Reading a dynein light chain site through one minibinder

An arginine stands out on this target: it lies on a helix among small greasy residues, a lone positive charge that a binder must either pair or cover. Beside that helix runs an exposed strand, whose backbone can bond with a strand from a partner. The target is the dynein light chain from Paragonimus, possibly one domain of it; dynein light chains are known for holding partner peptides as an added strand.

Target sequence: MQDNSSHELNSETAFIELNEMPVGMQADAVRFTVDAMNKNHDEGIVAAYVKRVFDRTYEPSWHCVVGRNFGSCVGHEGRSFTYFYLRENAVLLFKCG

Starting binder, a 75-residue minibinder: MSRLERYRELFKEGAEEAEEAARERGEDVEAWIEERGGVISLVLRIELPDGYEEVTIRASEDSPRLTVEVRSRRR

Here is the predicted structure of the unmutated complex.
């Protein structure tokens, strides 16, 4: 067996700045974002992917913002908010509506 | 209660919630907690058709922020 299989392991780490959601849901937020980023580097496409998967998984309506530097102030439902850093982006994900 | 004690409680709840959510999605997920050297981790192992993902949420006494590491292997 070639050593290449161990080199094909991918590792990404997110730094959670604010979390108001169950930790399992937080894990999903990060893993789905990693999956989206591996498929496309465009921040808008990443945000759309994550929002769609969360709508399907945790019911609508989720909203997602991905970018290097932005301010935000949002209202959100209880236990349905996260803000984390991953790679060079901040990711805001929350449910409202 | 210490910060790690609070995270231990949250991670126990998180493991149960993650396994329940996985059942609803039809995903094969196993969740467990590891504790070592002042760090507590919630580990989720997700089997995928073309590999697997392992998601580790870490809390420690020495840092105010959680980290979430995603490790994946594909065919």
């Amino acid at each position: 067996m070639q050593d290449n299989s161990s080199h094909e392991l991918n590792s990404e780490t997110a730094f959670i700045e604010l979390n108001e959601m169950p930790v399992g849901m937080q894990a999903d937020a990060v893993r789905f974002t990693v999956d989206a980023m591996n498929k496309n580097h465009d921040e808008g496409i990443v945000a759309a992917y994550v929002k769609r998967v969360f709508d399907r998984t945790y019911e609508p309506s989720w909203h997602c913002v991905v970018g290097r530097n932005f301010g935000s102030c949002v209202g959100h439902e209880g236990r349905s908010f996260t803000y984390f850093y991953l790679r060079e982006n901040a990711v805001l994900l929350f449910k409202c509506g | 209660m210490s910060r790690l004690e609070r995270y231990r409680e949250l991670f126990k709840e998180g493991a149960e919630e993650a396994e329940e959510a996985a059942r609803e999605r039809g995903e094969d997920v196993e969740a467990w907690i590891e504790e070592r050297g002042g760090v507590i981790s919630l580990v989720l192992r997700i089997e995928l058709p073309d590999g697997y993902e392992e998601v580790t949420i870490r809390a420690s006494e020495d840092s105010p922020r959680l980290t979430v590491e995603v490790r994946s292997r594909r065919r």

The arginine is the target's Arg31, with Val23, Ala27, Val30 and Val34 on the same helix and residues 7 to 17 forming the strand. The binder lays its fourth strand, roughly residues 67 to 74, along that target strand. Its second and third strands face the target's helix, and its first helix reaches Val23, Thr57 and Arg79. Every structure and outcome here is computed by a prediction model, not measured, and real binding may differ. The starting design is the first baseline, and each step is compared with the baseline of the moment.

The first step is Glu53Asp/Arg71Phe/Ser72Ile/Arg74Leu. In the baseline, binder Glu53 on strand 3 forms a salt bridge with the target's Arg31. On strand 4, Ser72 makes a backbone H-bond to target Asn10, while Arg71 and Arg74 only graze the target strand. Predicted affinity decreases sharply, and the baseline stays. The binder shifts: Ile72 now bonds through its backbone to target Glu12 and covers Val30 and Arg31, while Asp53 merely nears Arg31. Phe71 and Leu74 gain only light contacts. The added greasy side chains may favor this displaced placement, though the four swaps cannot be separated.

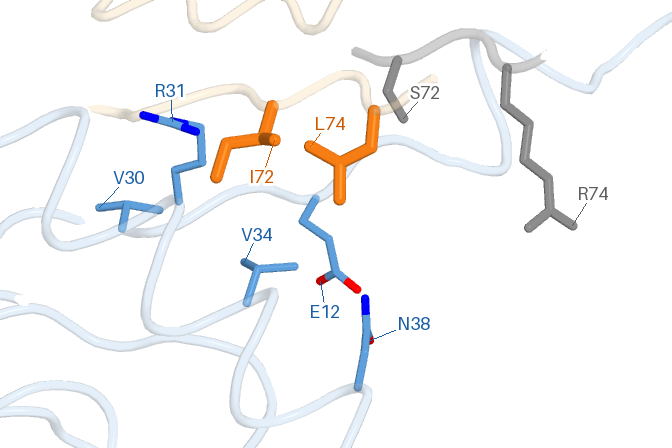
Ser72Ile and Arg74Leu, with the old binder laid onto the new pose: old side chains gray, new ones orange, and target residues including Glu12, Val30 and Arg31 blue. Throughout, dashed lines are the polar contacts of just the one model drawn; only those that persist from model to model count as bonds in the text.

The next step is Glu53Asn/Val55Glu/Leu66His/Val70Glu. Binder Val55 lies against target Ala27 and Arg31. Leu66 covers Ile16 and bonds to it through the backbone, and Val70 does the same with Glu12 while covering Val30, Arg31 and Val34. A sharp decrease in predicted affinity follows, so the baseline is kept. The binder settles in a different pose, where Asn53 H-bonds to target Asn10, Glu55 and His66 make only glancing contacts, and Glu70 reaches nothing. Placing two acids on a largely greasy face is a likely part of the trouble.

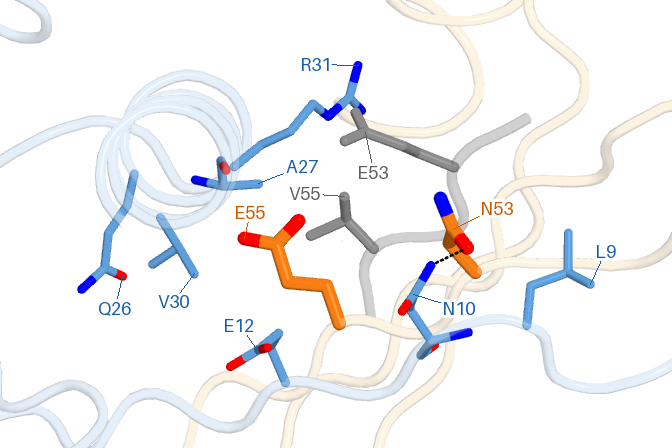
Val55Glu and Glu53Asn, drawn with target residues including Asn10, Ala27, Val30 and Arg31.

Arg65Gln/Val68Ile/Val70Phe comes next. Binder Arg65 pairs with target Glu17, and Val68 sits between Ile16 and Val30 with a backbone H-bond to Ala14. Val70 has the contacts already described. Predicted affinity decreases sharply again, and the baseline is unchanged. Yet much of the interface survives: Ile68 and Phe70 keep their backbone bonds, Ile68 adds Gln26, and Phe70 loses only Val30. Gln65 trades Glu17 for Phe15. The contacts do not account for so large a drop; extra bulk at 68 and 70 fitting poorly is one possibility.

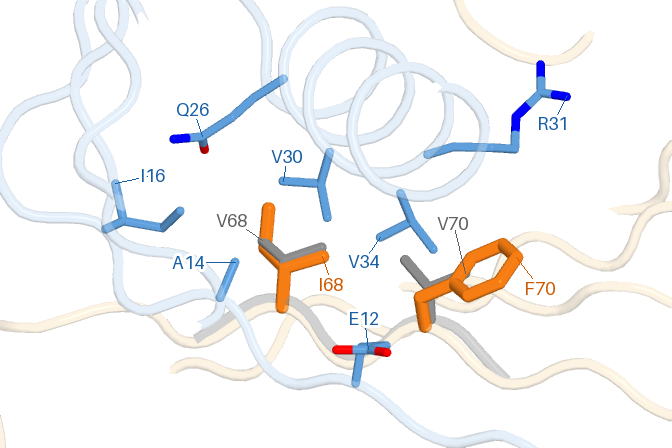
Val68Ile and Val70Phe, beside target residues including Glu12, Ala14, Val30 and Arg31.

The following step works mostly on the first helix: Phe11Leu/Gly14Ser/Glu30Arg. Binder Phe11 rests against target Val23, Gly14 lies close to the same valine, and Glu30 faces away from the target. Predicted affinity is essentially unchanged, so the baseline stays. Leu11 loses its valine contact while Ser14 gains one, and Arg30 still meets nothing. Elsewhere, binder Glu27 gives up a salt bridge with Arg31. The new serine contact may make up for the lost phenylalanine one.

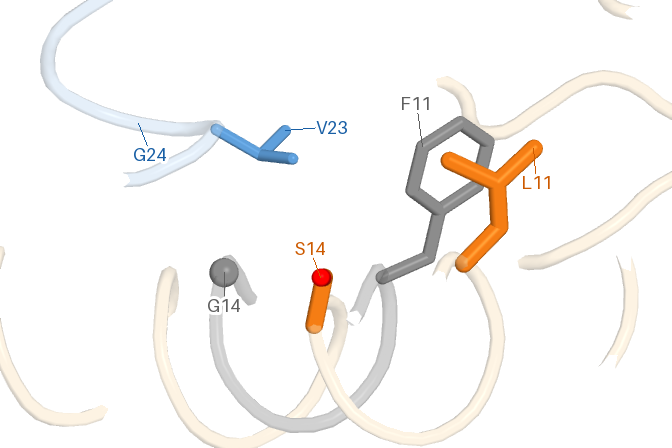
Gly14Ser and Phe11Leu, near target Val23 and Gly24.

Strand 4 is revisited with Val68Gln/Val70Ile/Arg73Lys. The two valines have the contacts given above, and binder Arg73 lies along target Leu9. The result is a large decrease in predicted affinity, and the baseline carries on. Gln68 keeps its backbone bond and its place by Ile16 and Val30, Ile70 loses only Val34, and Lys73 drops Leu9 for a faint approach to Glu8. Phe11 also parts from Val23. A polar glutamine among greasy neighbors is a reasonable suspect, though not an isolated one.

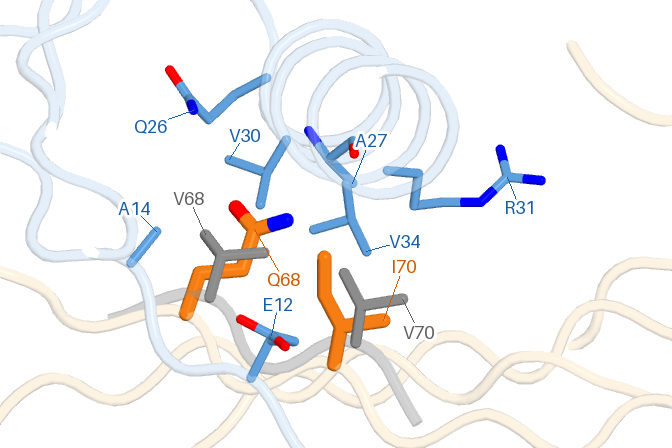
Val68Gln and Val70Ile, with target residues including Ala14, Val30, Arg31 and Val34.

Glu27Asn/Glu69Leu/Arg71Tyr is tried next. Binder Glu27, in a loop, pairs with target Arg31; Glu69 H-bonds to Ser11, and Arg71 brushes Leu9, Asn10 and Ser11. Predicted affinity falls far below the baseline, which remains in place. Asn27 touches nothing, Leu69 skims Ser11 to Thr13 without an H-bond, and Tyr71 settles on Leu9. Losing the Glu27 bridge costs nothing visible in the Phe11Leu set, so the strand 4 swaps look likelier to matter, but which one is unclear.

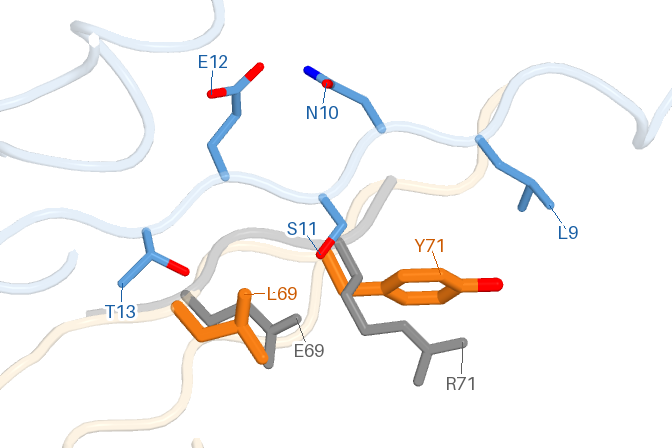
Glu69Leu and Arg71Tyr, beside target residues including Leu9, Ser11 and Thr13.

The step after that is Tyr52Phe/Val68Arg/Ser72Asp. Binder Tyr52 grazes target Leu9, Val68 fills its place between Ile16 and Val30, and Ser72 holds Asn10 through its backbone. Predicted affinity decreases sharply and the baseline stands. The pose is a different one: neither Arg68 nor Asp72 reaches the target, and Phe52 makes only light contact. A long, charged arginine probably suits the greasy spot at 68 poorly.

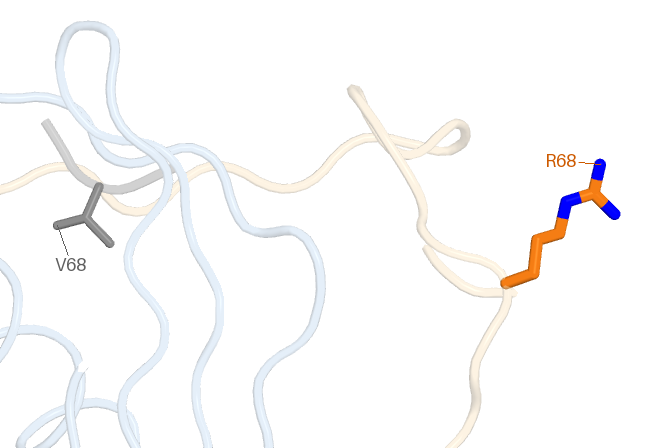
Val68Arg, with the old binder laid onto the new pose; no target residue is close enough to be drawn.

Ala21Arg/Ser72Arg/Arg73Phe pairs a helix swap with two near the end of strand 4. Binder Ala21 touches nothing, Ser72 has its backbone bond to target Asn10, and Arg73 lies on Leu9. Here predicted affinity increases, and this design becomes the new baseline. Arg21 now rests on Tyr58, Arg72 bonds through its backbone to both Leu9 and Asn10, and Phe73 covers His7 and Glu8. Unswapped neighbors join in: Arg71 pairs with Glu8, and Arg74 bonds by backbone to His7. The broad aromatic ring of Phe73 may help to anchor this end, but the three swaps share the credit.

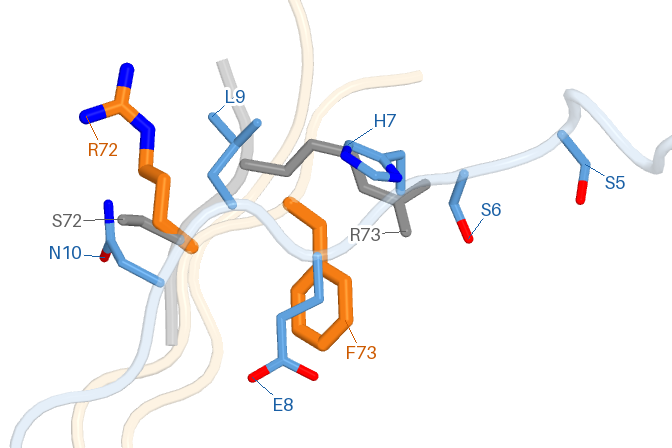
Ser72Arg and Arg73Phe, near target residues including His7, Glu8, Leu9 and Asn10.

From there, the step is Arg21Glu/Leu44Ile/Arg74Glu. Binder Arg21 lies on target Tyr58, Leu44 on strand 2 skims Gly24 and Ala27, and Arg74 bonds to His7 while covering Leu9. No real change in predicted affinity results, and the baseline is retained. Glu21 loses Tyr58, and Ile44 behaves as leucine did. Glu74 keeps the backbone bond and rests on both His7 and Leu9. At 74 the backbone bond, which does not depend on side chain charge, may matter most.

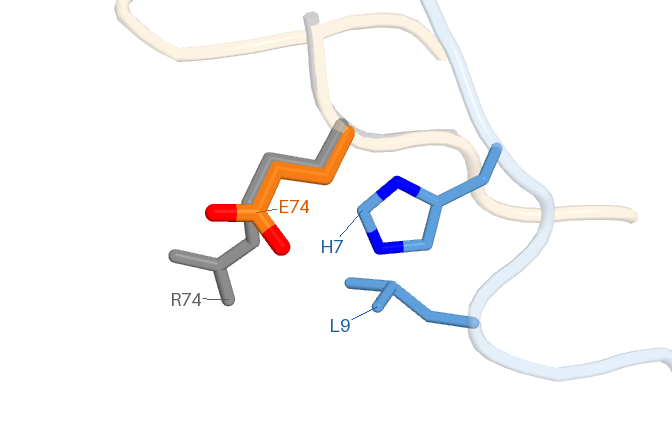
Arg74Glu, with target His7 and Leu9.

Leu44Arg/Leu66Phe/Arg71His follows. The old Leu44 makes only light contact, Leu66 covers target Ile16 and bonds to its backbone, and Arg71 pairs with Glu8 beside Ser11. Predicted affinity decreases plainly, so the baseline holds. Arg44 does gain a salt bridge with Asp28 and an H-bond to the backbone of Gly24, but it also comes near Arg31. Phe66 keeps both old contacts, and His71 H-bonds to Glu8. Repulsion between Arg44 and Arg31 may offset what the new bonds offer.

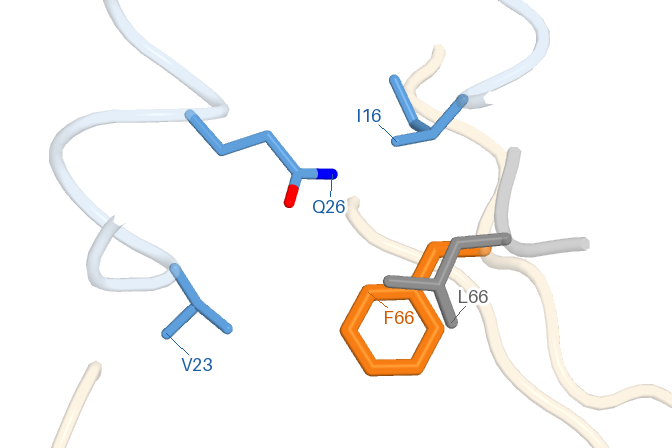
Leu66Phe, beside target Ile16, Val23 and Gln26.

Arg25Lys/Leu42Ile/Val68Arg/Phe73Leu spreads four swaps across the interface. Binder Arg25 H-bonds to the backbone of target Thr57, Leu42 rests on Val23, Val68 sits by Ile16 and Val30, and Phe73 covers His7 and Glu8. The outcome is a sharp decrease in predicted affinity, with no change of baseline. The binder shifts; Ile42 still meets Val23, but Lys25, Arg68 and Leu73 reach nothing, and Leu66 loses its bond to Ile16. Arginine at 68 again accompanies a displaced strand, consistent with charge being unwelcome there.

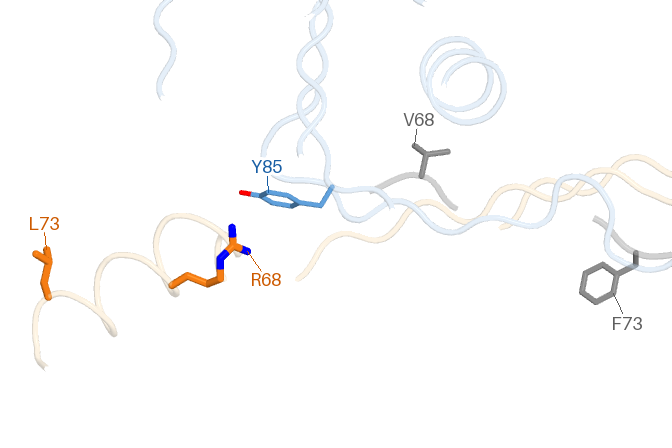
Val68Arg and Phe73Leu, with the old binder laid onto the new pose and target Tyr85 drawn.

Next is Tyr52Asp/Val70Asp/Arg72Asn/Arg75Lys. Binder Tyr52 and Arg75 only brush the first residues of the target, Val70 covers Val30, Arg31 and Val34, and Arg72 bonds by backbone to Leu9 and Asn10. Predicted affinity holds level, and so does the baseline. Asp52 touches nothing and Lys75 stays marginal. Asn72 keeps both backbone bonds and adds a side chain H-bond to Asn10, while Asp70 keeps its bond to Glu12 and loses only Val30. Attraction between Asp70 and Arg31 could soften the loss of greasy contact.

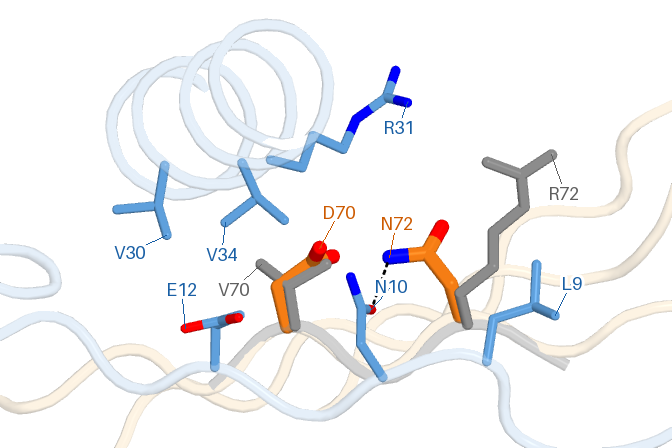
Val70Asp and Arg72Asn, near target residues including Asn10, Glu12, Val30 and Arg31.

The step Arg21Leu/Arg65Gln/Val70Ser tests three positions met before. Binder Arg21 rests on target Tyr58, Arg65 pairs with Glu17, and Val70 has its usual greasy contacts. Predicted affinity barely moves, and the baseline stays. Leu21 still covers Tyr58, Gln65 turns to Phe15, and Ser70 keeps the backbone bond to Glu12 but, of the helix, only Arg31. The preserved backbone bond may be why a small side chain is tolerated at 70. The level result also makes Arg65Gln a less likely cause of the earlier drop with Val68Ile and Val70Phe.

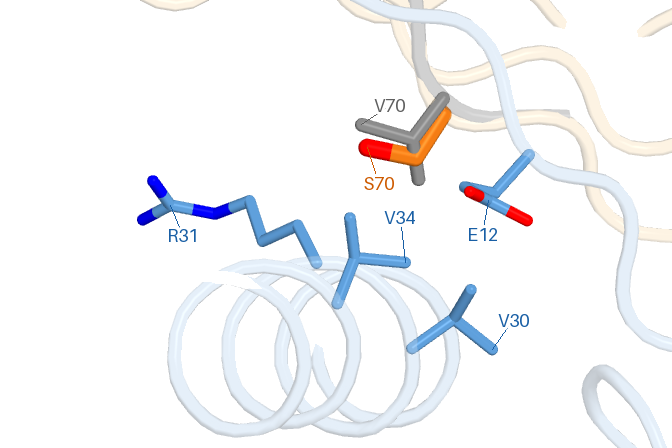
Val70Ser, with target Glu12, Val30, Arg31 and Val34.

Now comes Glu13Arg/Ile40Val/Glu54Ile/Leu66Ser. The first three residues, on helix 1, strand 2 and strand 3, do not meet the target; Leu66 covers Ile16 and bonds to its backbone. Predicted affinity increases, and this design takes over as the baseline. Arg13, Val40 and Ile54 still meet nothing on the target. Ser66 keeps the backbone bond but gives up the greasy contact, and Arg71 lies more fully on Glu8. These contacts do not explain the gain, and no single swap can claim it.

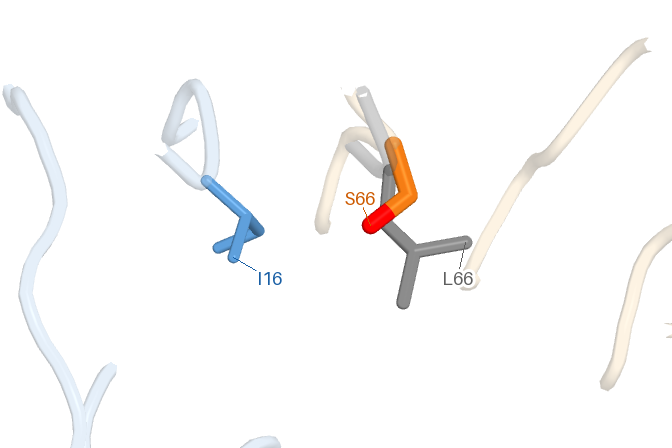
Leu66Ser, beside target Ile16.

On the new baseline, the step is Arg45Lys/Tyr52Arg/Glu53Leu/Glu69Asp. Binder Glu53 pairs with target Arg31 despite sitting near the acidic Asp35. Tyr52 grazes Ser6, Glu69 skims Ser11 to Thr13, and Arg45 is off the interface. Predicted affinity decreases, and the baseline is kept. Arg52 gains an H-bond to Ser6 and Asp69 gains them to Ser11 and Thr13, while Leu53 covers Arg31 but cannot pair with it. The lost charge pairing is the most direct candidate for the drop.

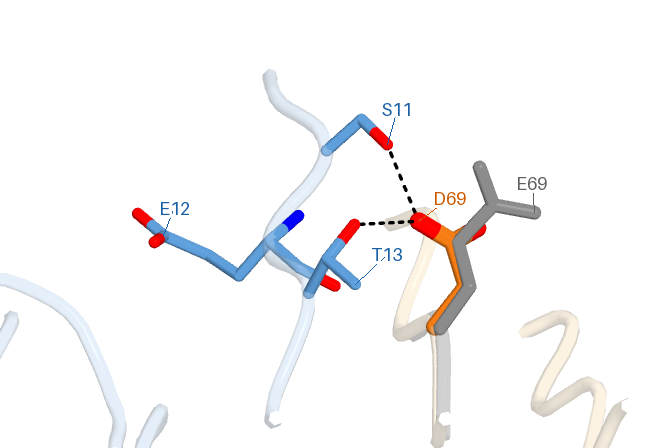
Glu69Asp, with target Ser11, Glu12 and Thr13.

Phe11His/Glu17Lys/Arg21Ala/Arg74Ile returns to the first helix and the end of strand 4. Binder Phe11 rests on target Val23, Glu17 pairs with Arg79, Arg21 H-bonds to the backbone of Thr57 and covers Tyr58, and Arg74 bonds to His7. The prediction is a plain decrease in affinity, leaving the baseline in force. His11, Lys17 and Ala21 all lose the target, whereas Ile74 keeps its bond and covers His7 and Leu9. Lysine at 17 replaces an attraction to Arg79 with a likely repulsion.

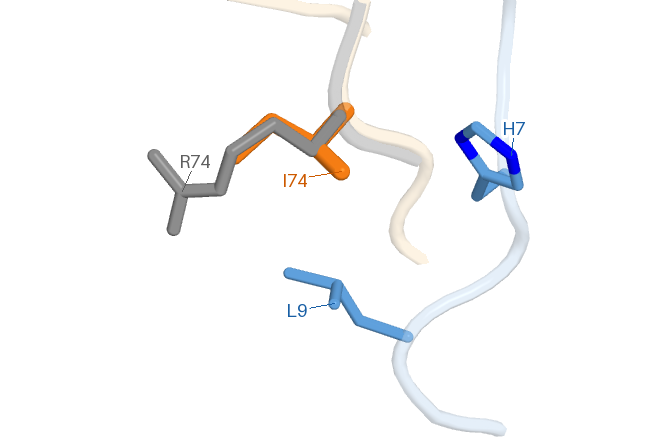
Arg74Ile, near target His7 and Leu9.

Then Glu17Asp/Ile46Val/Phe73Glu/Arg75Leu is tried. Binder Glu17 pairs with target Arg79, Ile46 on strand 2 rests on Arg31, Phe73 covers His7 and Glu8, and Arg75 brushes Ser6. Predicted affinity decreases sharply; the baseline does not change. Val46 still covers Arg31, but Asp17, Glu73 and Leu75 reach nothing. Arg71 also loses its salt bridge with Glu8. An acid at 73 probably meets repulsion from Glu8 where an aromatic ring had covered it.

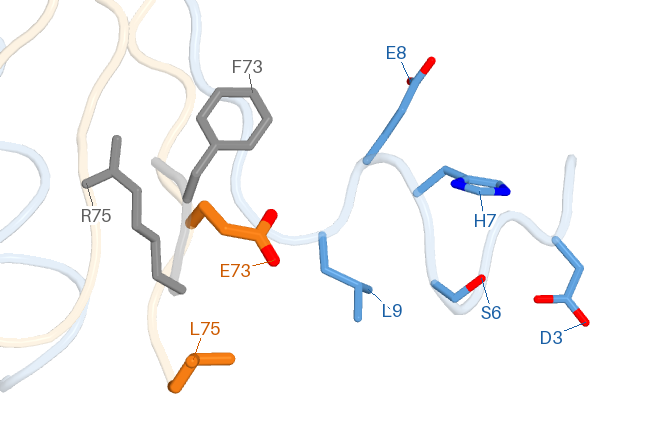
Phe73Glu and Arg75Leu, beside target residues including Ser6, His7, Glu8 and Leu9.

Leu10Phe/Arg21Val/Ile46Thr/Ser66Ala follows. Binder Leu10 lies on target Val23, Arg21 holds Thr57 and Tyr58, Ile46 covers Arg31, and Ser66 bonds by backbone to Ile16. Predicted affinity decreases, and the baseline persists. Phe10 still meets Val23, but neighboring Phe11 no longer does. Val21 and Thr46 touch nothing, while Ala66 keeps its bond and adds contact with Ile16. Threonine's smaller, more polar side chain may cover Arg31 less well, though Val21 is an equal suspect.

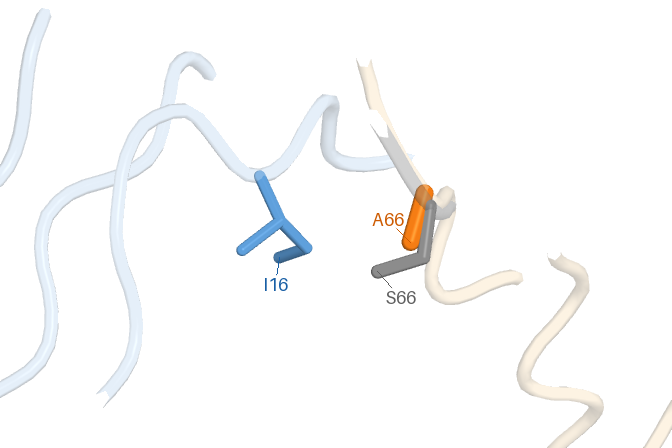
Ser66Ala, with target Ile16.

Glu17Pro/Arg25Glu/Leu44Ile/Phe73Tyr is the step that follows. Binder Glu17 pairs with target Arg79, Arg25 and Leu44 make light contact with Thr57 and Ala27, and Phe73 covers His7 and Glu8. Predicted affinity decreases sharply, so the baseline remains. Tyr73 and Ile44 keep their contacts, while Pro17 and Glu25 have none, and Arg21 lets go of both Thr57 and Tyr58. Proline is a poor fit inside a helix, and a disturbed first helix would suit these losses.

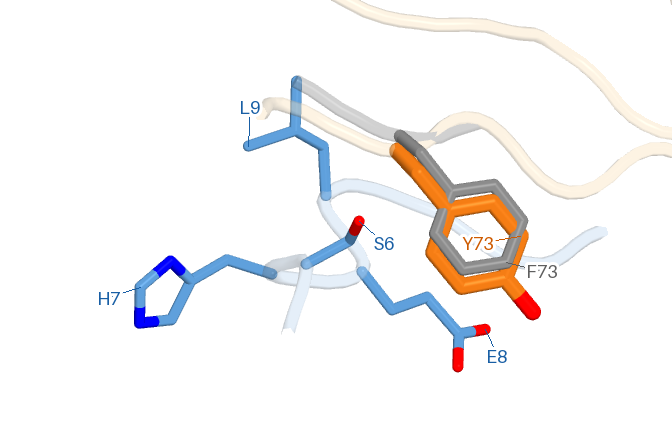
Phe73Tyr, near target residues including His7, Glu8 and Leu9.

With every step told, the best design overall is the one from Glu13Arg/Ile40Val/Glu54Ile/Leu66Ser, built on Ala21Arg/Ser72Arg/Arg73Phe. Its predicted affinity is higher than that of the starting design.

Final binder: MSRLERYRELFKRGAEEAEERARERGEDVEAWIEERGGVVSLVLRIELPDGYEIVTIRASEDSPRSTVEVRRFRR

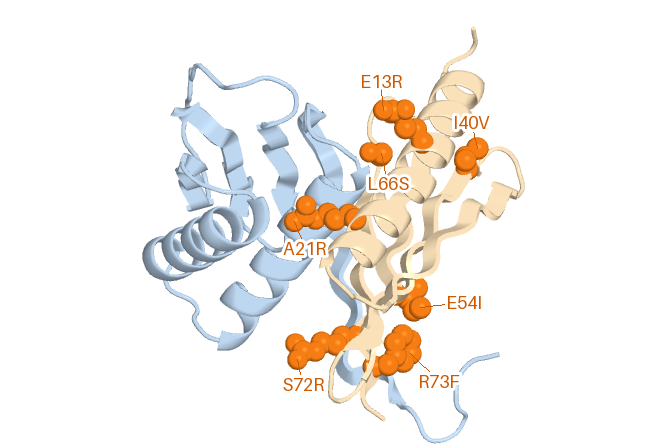
The whole final complex, with the target pale blue, the binder pale orange and the side chains that differ from the start as orange spheres.

What this target wants, as far as the predictions favor anything, is a strand laid along its residues 7 to 16, held by backbone bonds from binder positions 66, 68, 70, 72 and 74. Position 68 favors valine: isoleucine, glutamine and arginine all appear in sharply weaker sets, though never alone. Position 70 is more forgiving, since aspartate and serine hold level while keeping the backbone bond. Position 66 needs that bond more than a large side chain, and 74 accepts varied side chains. Phenylalanine at 73 belongs to the favored designs; leucine, glutamate and tyrosine there all come with sharp losses, in mixed sets. Arg71 is worth keeping for target Glu8.

Facing the helix, glutamate at 53 suits Arg31, and every replacement tried there accompanies a loss. Glutamate at 17 likewise suits Arg79. Greasy residues at 10, 11, 42, 46, 55 and 57 cover Val23, Ala27 and Arg31, although leucine at 11 costs nothing visible in its set. The predictions advise against charge at 68, an acid at 73, and lysine or proline at 17. Because the swaps always come in groups, these are leanings to test one at a time.